Mutating a minibinder against an ECF sigma factor

The binder covers a mostly helical surface of the RNA polymerase sigma-70 factor, ECF subfamily, from Cnuella takakiae, where hydrophobic side chains lie among arginines and glutamates. It has 92 residues and meets this surface mainly with the first and third of its three helices.

Target sequence: MKTPACLSDPELFCLLKEGQPSAFDIIYKRYYPQLYRAAWQQLGCHEYAEEMAQEVLVQLYQKRTAIGSTEHLSGYLFTLLRNRMVDLYRQQKRKQNLDLKLRQKQSIVTPPAELALESKQLAQDIEQTISRLPEKCRVVFRLSREQNLSNQEIADKMNLSVSTVEKHIAKALKKLREVVELRS

Starting binder: SEKEEEEKFLDVLVSLLYKFLSFINYAEKAEKSGLKELAEESLEEAKKMLDILEMIEEKIKKNLSEKMRKIMEKIIKLMKSKYKNYIQKFKQ

The two are predicted to dock like this:
């Protein structure tokens, strides 16, 4: 018999659906650090990142019998994470709108010198370029550069071939090279 | 080929720039959330990206085409400017 630690994601999820508690422990240990890191990189807050990672894994457990295919467990978990972060953004946007109304009497601040403006424009162009990438390309690139995952690790996580991961990274890098070359 | 070597080098530059900007953004978010230790950690990571690029500049600037040298200099200028501005805000 295989030990649970040696099982693939589809095999683990099948055991989870059958009610095997050890399967959830293994899925939790396998994915919690990755979910936490992704949430922390987006939110910048330790407590929110812990909450998001825990909530996503609890959601997987609660919905385990309603979920069909397990071939994309990693993709499913990161989709849940993304949805939860969108919900948090909407909550914070409502709070920011209230705070903004209260702050309308703040004094006016003069912007910095021209050098800060050039730096801001290039940084904004980089951000916009990443946001305009196709979703899979953007996710692959962020996993590679923000989380320092190898191409094989990303391929396993995203259920993609290594060749496809390489193509996504190359596409993102090409777009960034174009931005840097134009602004230079 | 030389075109491929320049492309690989530019990939290194844009990767370091992207990582730097990501860590600065995370430091700003952590600071706004009152998480000073996480902000400092993120800022230390951003500094590492700048230090790596300055080390690369020191070693290979003479061997770069004029185009690549100008791009590298602009990226370093950007990173130094953003790091300096953030450090000044963080000290307040």
């Amino acid at each position: 018999m295989k030990t649970p630690a040696c099982l693939s994601d589809p095999e683990l999820f099948c055991l989870l659906k059958e009610g095997q508690p050890s399967a959830f422990d293994i899925i939790y240990k396998r994915y919690y650090p990755q979910l936490y890191r992704a949430a922390w990189q987006q939110l910048g807050c330790h407590e929110y990142a812990e909450e998001m990672a825990q909530e996503v894994l609890v959601q997987l457990y609660q919905k385990r019998t309603a979920i069909g295919s397990t071939e994309h467990l990693s993709g499913y978990l990161f989709t849940l994470l993304r949805n939860r972060m969108v919900d948090l953004y909407r909550q914070q946007k409502r709070k920011q709108n209230l705070d903004l109304k209260l702050r309308q009497k703040q004094s006016i601040v003069t912007p910095p010198a021209e050098l800060a403006l050039e730096s801001k424009q290039l940084a904004q162009d980089i951000e916009q370029t990443i946001s305009r990438l196709p979703e899979k390309c953007r996710v692959v690139f962020r996993l590679s550069r923000e989380q320092n995952l190898s191409n094989q690790e990303i391929a396993d996580k995203m259920n993609l071939s290594v060749s496809t991961v390489e193509k996504h990274i190359a596409k993102a890098l090409k777009k960034l090279r174009e931005v840097v070359e134009l602004r230079s | 080929s030389e075109k491929e070597e320049e492309e690989k080098f530019l990939d290194v530059l844009v990767s370091l720039l992207y990582k730097f900007l990501s860590f600065i953004n995370y430091a700003e978010k952590a600071e706004k959330s009152g998480l000073k230790e996480l902000a400092e950690e993120s800022l230390e990571e951003a500094k590492k990206m700048l230090d790596i690029l300055e080390m690369i500049e020191e070693k290979i600037k003479k061997n770069l085409s004029e185009k690549m040298r100008k791009i590298m200099e602009k990226i370093i200028k950007l990173m130094k400017s953003k790091y300096k501005n953030y450090i000044q805000k963080f000290k307040q």

All structures and outcomes here are computed predictions, and none has been checked by experiment. Every mutation is in the binder, and each mutant is compared with the parent, the best design up to that point.

Problem: Lys48, in helix 2, has no steady contact with the target. What does Lys48 to Glu do?

Solution: The mutant ranks lower. Glu48 makes no steady contact either, but the pose shifts and helix 3 loses packing on the target's Glu181 and Leu115. The charge reversal presumably acts indirectly.

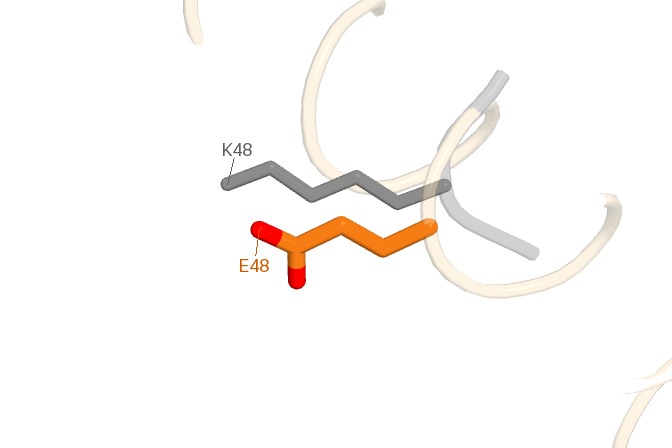
Lys48 to Glu, with no target residue close enough to draw; close-ups show the old side chain gray, the new one orange and target residues blue. Each close-up shows one of several predicted models, with close polar atoms joined by dashes; only those that persist from model to model count as bonds in the text.

Problem: Tyr26, in helix 1, packs on the target's Gln41 and hydrogen bonds to that residue's backbone and to Glu146. How does Tyr26 to Phe fare?

Solution: It is predicted to be harmless, ranking about level with the parent, which stays. In a shifted pose, Phe26 packs on the target's Gln42 and Leu43, perhaps offsetting the lost hydrogen bonds.

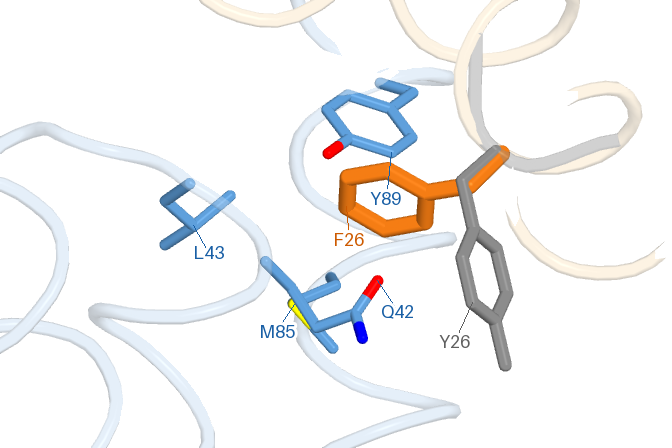
Tyr26 to Phe, with the target's Gln42, Leu43, Met85 and Tyr89.

Problem: Asp11, in helix 1, packs on the target's Leu173 and forms a salt bridge with Arg177, while Asn85, in helix 3, has no steady contact. What follows from Asp11 to Glu with Asn85 to Gln?

Solution: The pair underperforms in silico. Glu11 keeps the aspartate's contacts and Gln85 gains none, but the pose shifts and binder Lys77 leaves the target's Leu115. Neither mutation can be singled out.

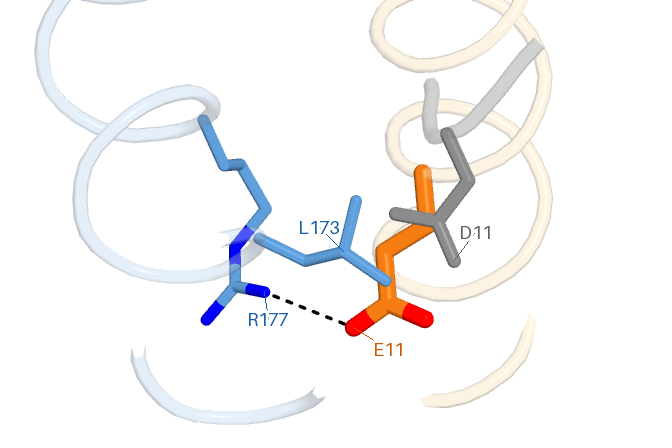
Asp11 to Glu, with the target's Leu173 and Arg177.

Problem: Leu78, in helix 3, rests on the target's Ser119 and Leu122. What is the effect of Leu78 to Thr?

Solution: The predicted effect is positive, and this mutant becomes the parent. Thr78 keeps both partners. As the pose shifts, binder Leu17 reaches the target's Leu122, and binder Lys74 hydrogen bonds to the backbone of the target's Arg183. The smaller side chain may let the helices settle closer.

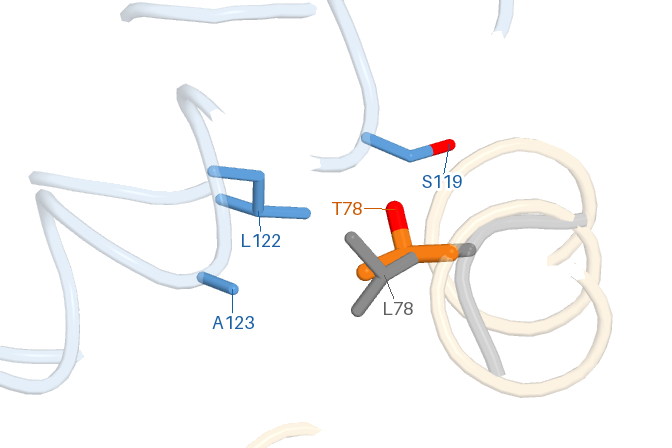
Leu78 to Thr, with the target's Ser119, Leu122 and Ala123.

Problem: Lys74, in helix 3, now packs on the target's Arg183 as well as bonding to its backbone. What comes of Lys74 to Leu?

Solution: Predicted binding is stronger, and Leu74 is carried forward. The hydrogen bond goes, but with a shift in pose the leucine packs on the target's Leu122, Arg183 and Ser184. Nonpolar packing against Leu122 probably outweighs the lost bond.

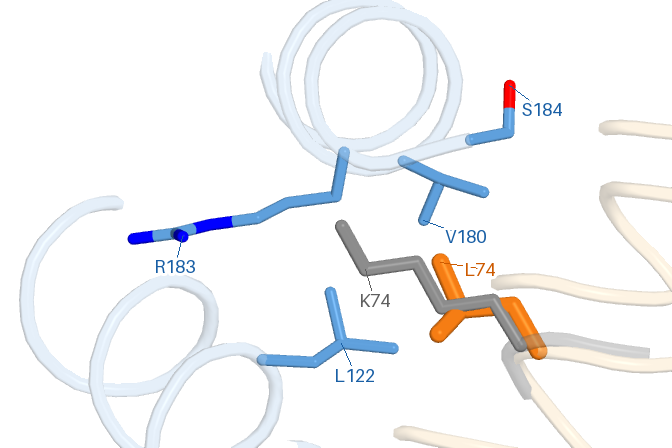
Lys74 to Leu, with the target's Leu122, Val180, Arg183 and Ser184.

Problem: In helix 1, Asp11 packs on the target's Leu173 and pairs with Arg177, and Val14 packs on the target's Leu176 and Val180. What about Asp11 to Glu with Val14 to Tyr?

Solution: The mutant ranks far lower, and no reliable binding pose emerges. Glu11 held its contacts in the earlier mutant, so suspicion falls on the bulky tyrosine crowding a valine-sized site, although it is not tried alone.

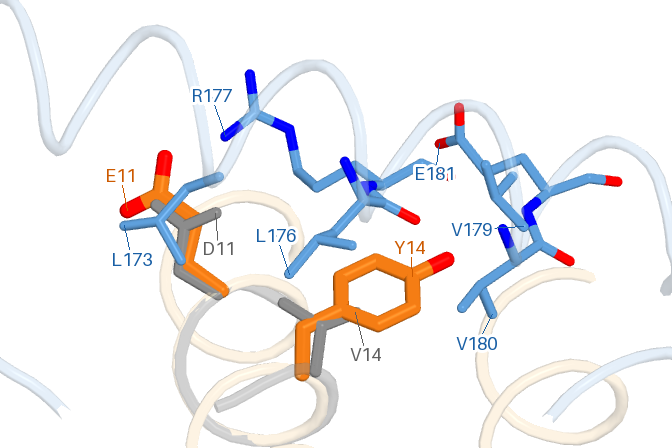
Val14 to Tyr and Asp11 to Glu, placed on the parent's pose, with the target's Leu173, Leu176, Arg177, Val179, Val180 and Glu181.

Problem: Asp11 forms its salt bridge with the target's Arg177, whereas Lys84, in helix 3, has no steady partner. How does Asp11 to Tyr with Lys84 to Arg compare?

Solution: Predicted binding is much weaker, and the binder's placement is uncertain. Replacing an acid with a neutral ring beside an arginine is the likelier cause, though Arg84 may contribute.

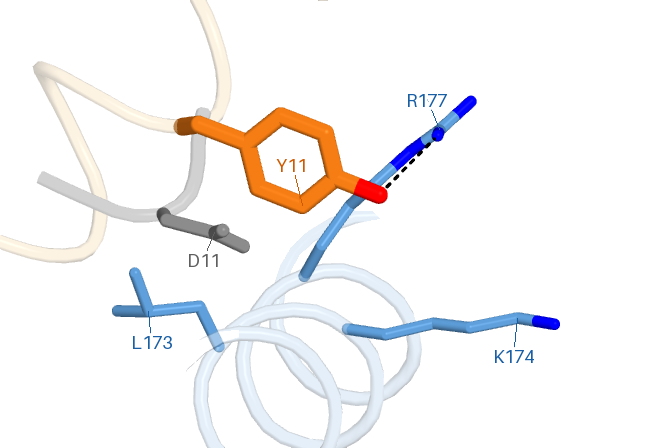
Asp11 to Tyr, with the target's Leu173, Lys174 and Arg177.

Problem: Glu7, in helix 1, also packs on the target's Arg177 and forms a salt bridge with it. Glu45, in helix 2, makes no steady contact. What happens with Glu7 to Gly and Glu45 to Asp?

Solution: Together they are predicted to be very harmful. Neither new residue holds a contact, although binder Val14 reaches Arg177 in the shifted pose. Glycine removes the salt bridge and may loosen the helix, but its share of the loss is not isolated.

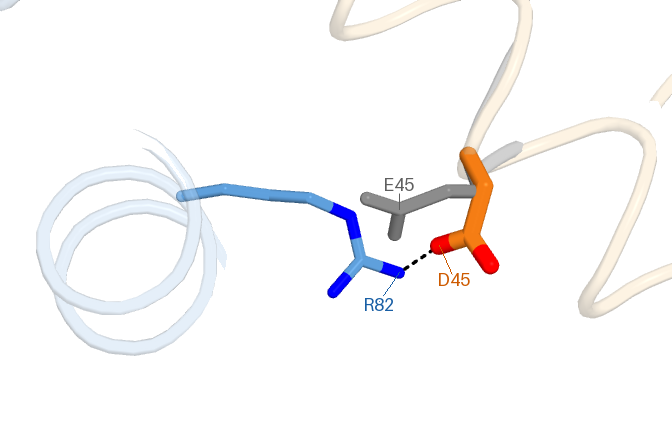
Glu45 to Asp, with the target's Arg82.

Problem: Leu35 sits in a binder loop with no steady target contact. Where does Leu35 to Phe rank?

Solution: It ranks lower than the parent. Phe35 packs on the target's Lys29, Tyr32 and Pro33, and the shifted pose brings binder Phe23 and Tyr26 new partners too. These gains leave the decline unexplained, and show that added contact need not help.

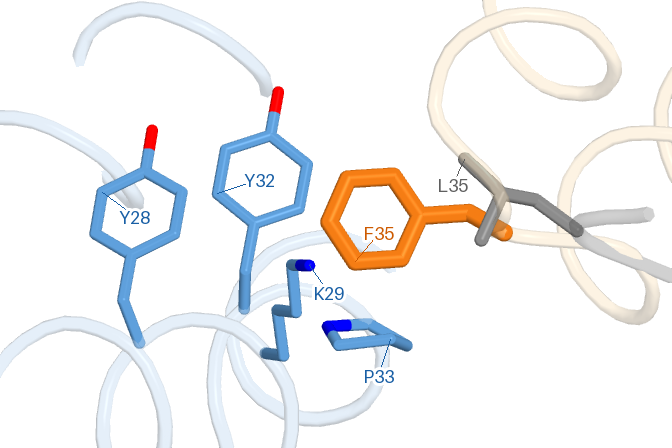
Leu35 to Phe, with the target's Tyr28, Lys29, Tyr32 and Pro33.

Problem: Tyr18, in helix 1, packs on the target's Ile130, Phe141, Arg145 and Glu146, and hydrogen bonds to Glu146. What does Tyr18 to Lys do?

Solution: The predicted effect is strongly negative, with no dependable pose. Lysine probably cannot fill the ring's place, and it would put positive charge beside hydrophobic residues and Arg145.

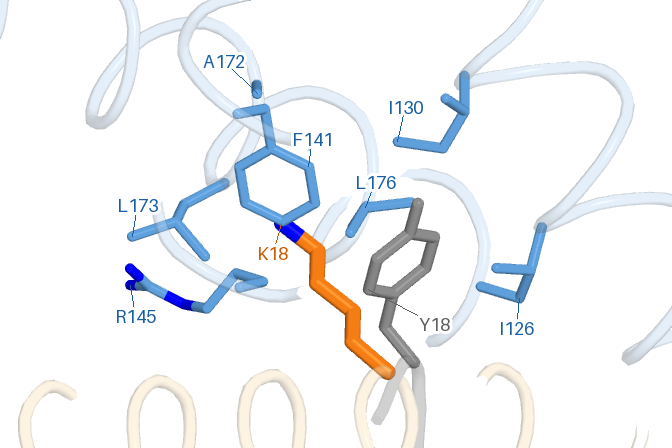
Tyr18 to Lys, placed on the parent's pose, with target residues including Ile130, Phe141 and Arg145.

Problem: Lys70, in helix 3, has no lasting contact with the target. How does Lys70 to Ile perform?

Solution: It underperforms in silico by a wide margin. The pose shifts and Ile70 packs on the target's Ser184, which hardly explains so large a drop. A branched, nonpolar side chain may suit this spot on the helix poorly.

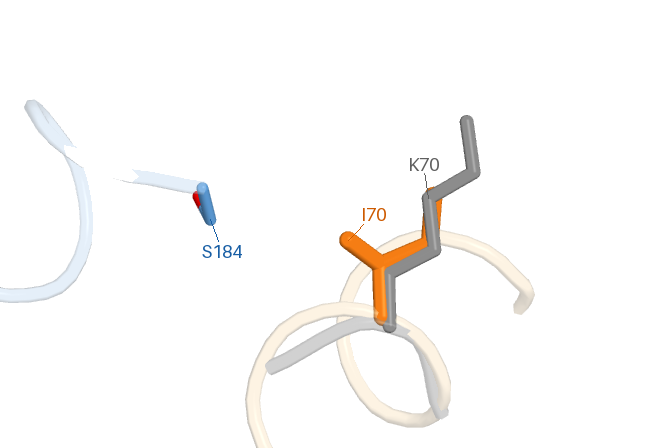
Lys70 to Ile, with the target's Ser184.

Problem: Ser22, in helix 1, lies against the target's Glu146. What results from Ser22 to Pro?

Solution: The mutant ranks much lower and cannot be placed on the target with confidence. Proline lacks the backbone hydrogen that a helix needs, so it likely distorts the segment that carries Tyr18.

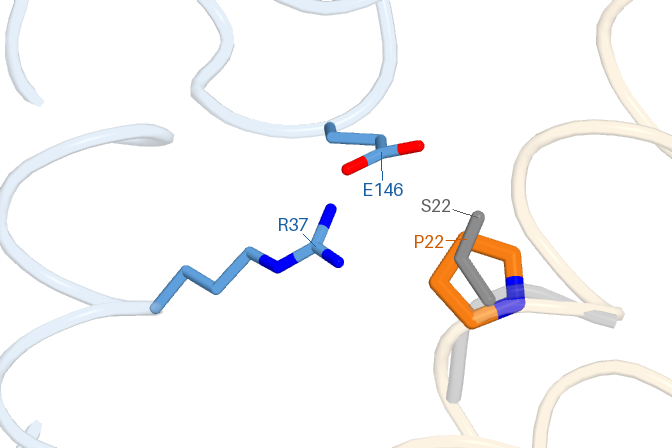
Ser22 to Pro, placed on the parent's pose, with the target's Arg37 and Glu146.

Problem: Glu45, in helix 2, has no steady partner, and Ser81, in helix 3, only grazes the target's Ala116 and Ser119. What is the effect of Glu45 to Lys with Ser81 to Tyr?

Solution: This mutant outperforms the parent in silico and replaces it. The pose shifts, and Tyr81 packs on the target's Ala116, Ser119 and Lys120, while Lys45 finds no steady contact. The ring plausibly covers surface that serine could not, though the credit belongs to the pair.

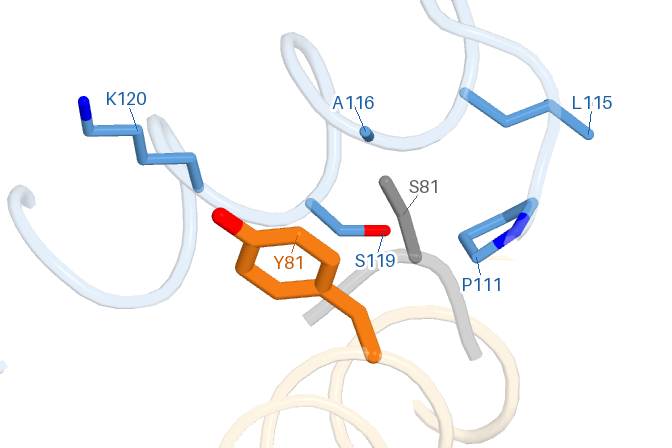
Ser81 to Tyr, with the target's Pro111, Leu115, Ala116, Ser119 and Lys120.

Problem: Glu37, in helix 2, makes no steady contact, while Tyr81 lies on the target's Ala116, Ser119 and Lys120. What follows from Glu37 to Thr with Tyr81 to Gln?

Solution: Predicted binding is weaker, so the parent stays. In a shifted pose, Gln81 just brushes the target's Pro111 and Ser119, and Thr37 has no steady partner. This fits a preference for a broad ring at position 81, though Thr37 could also matter.

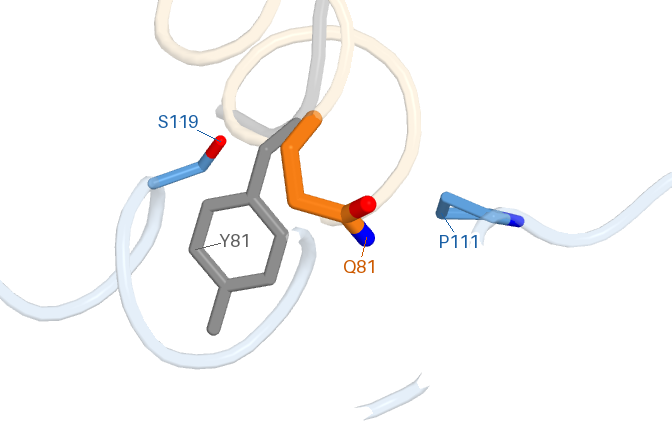
Tyr81 to Gln, with the target's Pro111 and Ser119.

Problem: Neither Leu38 nor Glu41, both in the binder's helix 2, steadily touches the target in the parent. What comes of Leu38 to Ser with Glu41 to Leu?

Solution: The pair is predicted to be helpful, and both are kept. The binder adopts a different pose, yet neither new residue makes a steady contact, so the reason for the gain is unclear.

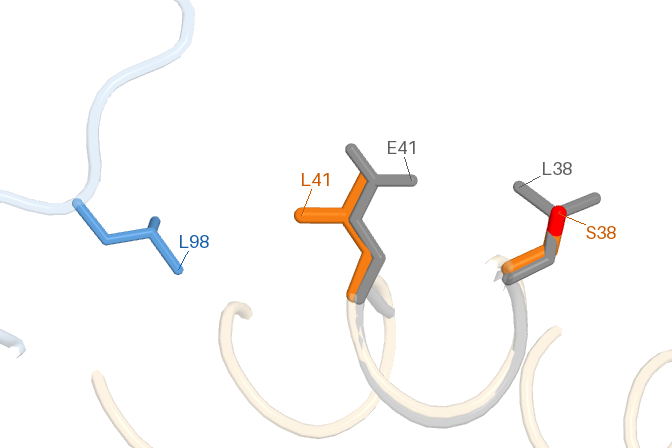
Leu38 to Ser and Glu41 to Leu, with the target's Leu98.

That mutant is the best design overall. It ranks far higher than the start, has a confidently predicted interface, and carries Ser38, Leu41, Lys45, Leu74, Thr78 and Tyr81.

Final binder: SEKEEEEKFLDVLVSLLYKFLSFINYAEKAEKSGLKESAELSLEKAKKMLDILEMIEEKIKKNLSEKMRKIMELIIKTMKYKYKNYIQKFKQ

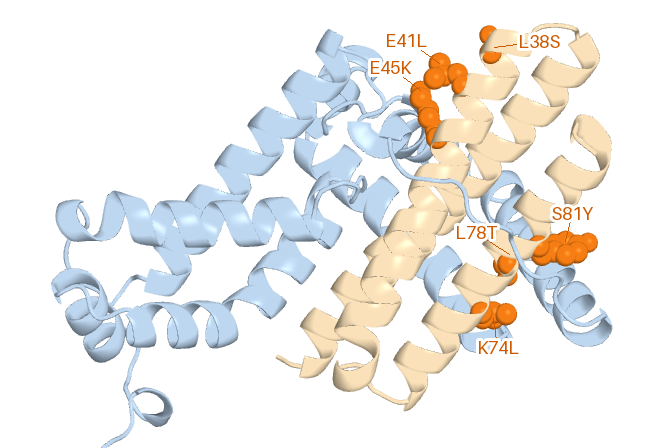
The final complex, with the target pale blue, the binder pale orange and side chains that differ from the start as orange spheres.

The predictions favor an unbroken helix 1 with acids at binder positions 7 and 11 facing the target's Arg177, a compact hydrophobic residue at 14 against Leu176 and Val180, and tyrosine at 18 against Ile130, Phe141, Arg145 and Glu146. On helix 3, they favor leucine at 74 and the smaller threonine at 78, both beside the target's Leu122, and probably an aromatic ring at 81 over Ala116, Ser119 and Lys120. The preferences at 7, 11, 14 and 81 rest on paired mutations and are less certain.

The predictions disfavor lysine at binder position 18, proline at 22 and, more tentatively, bulk at 14 or loss of either acid facing Arg177. They also caution against Glu48, Phe35 and Ile70, since even positions with no steady target contact can move the pose and weaken predicted binding.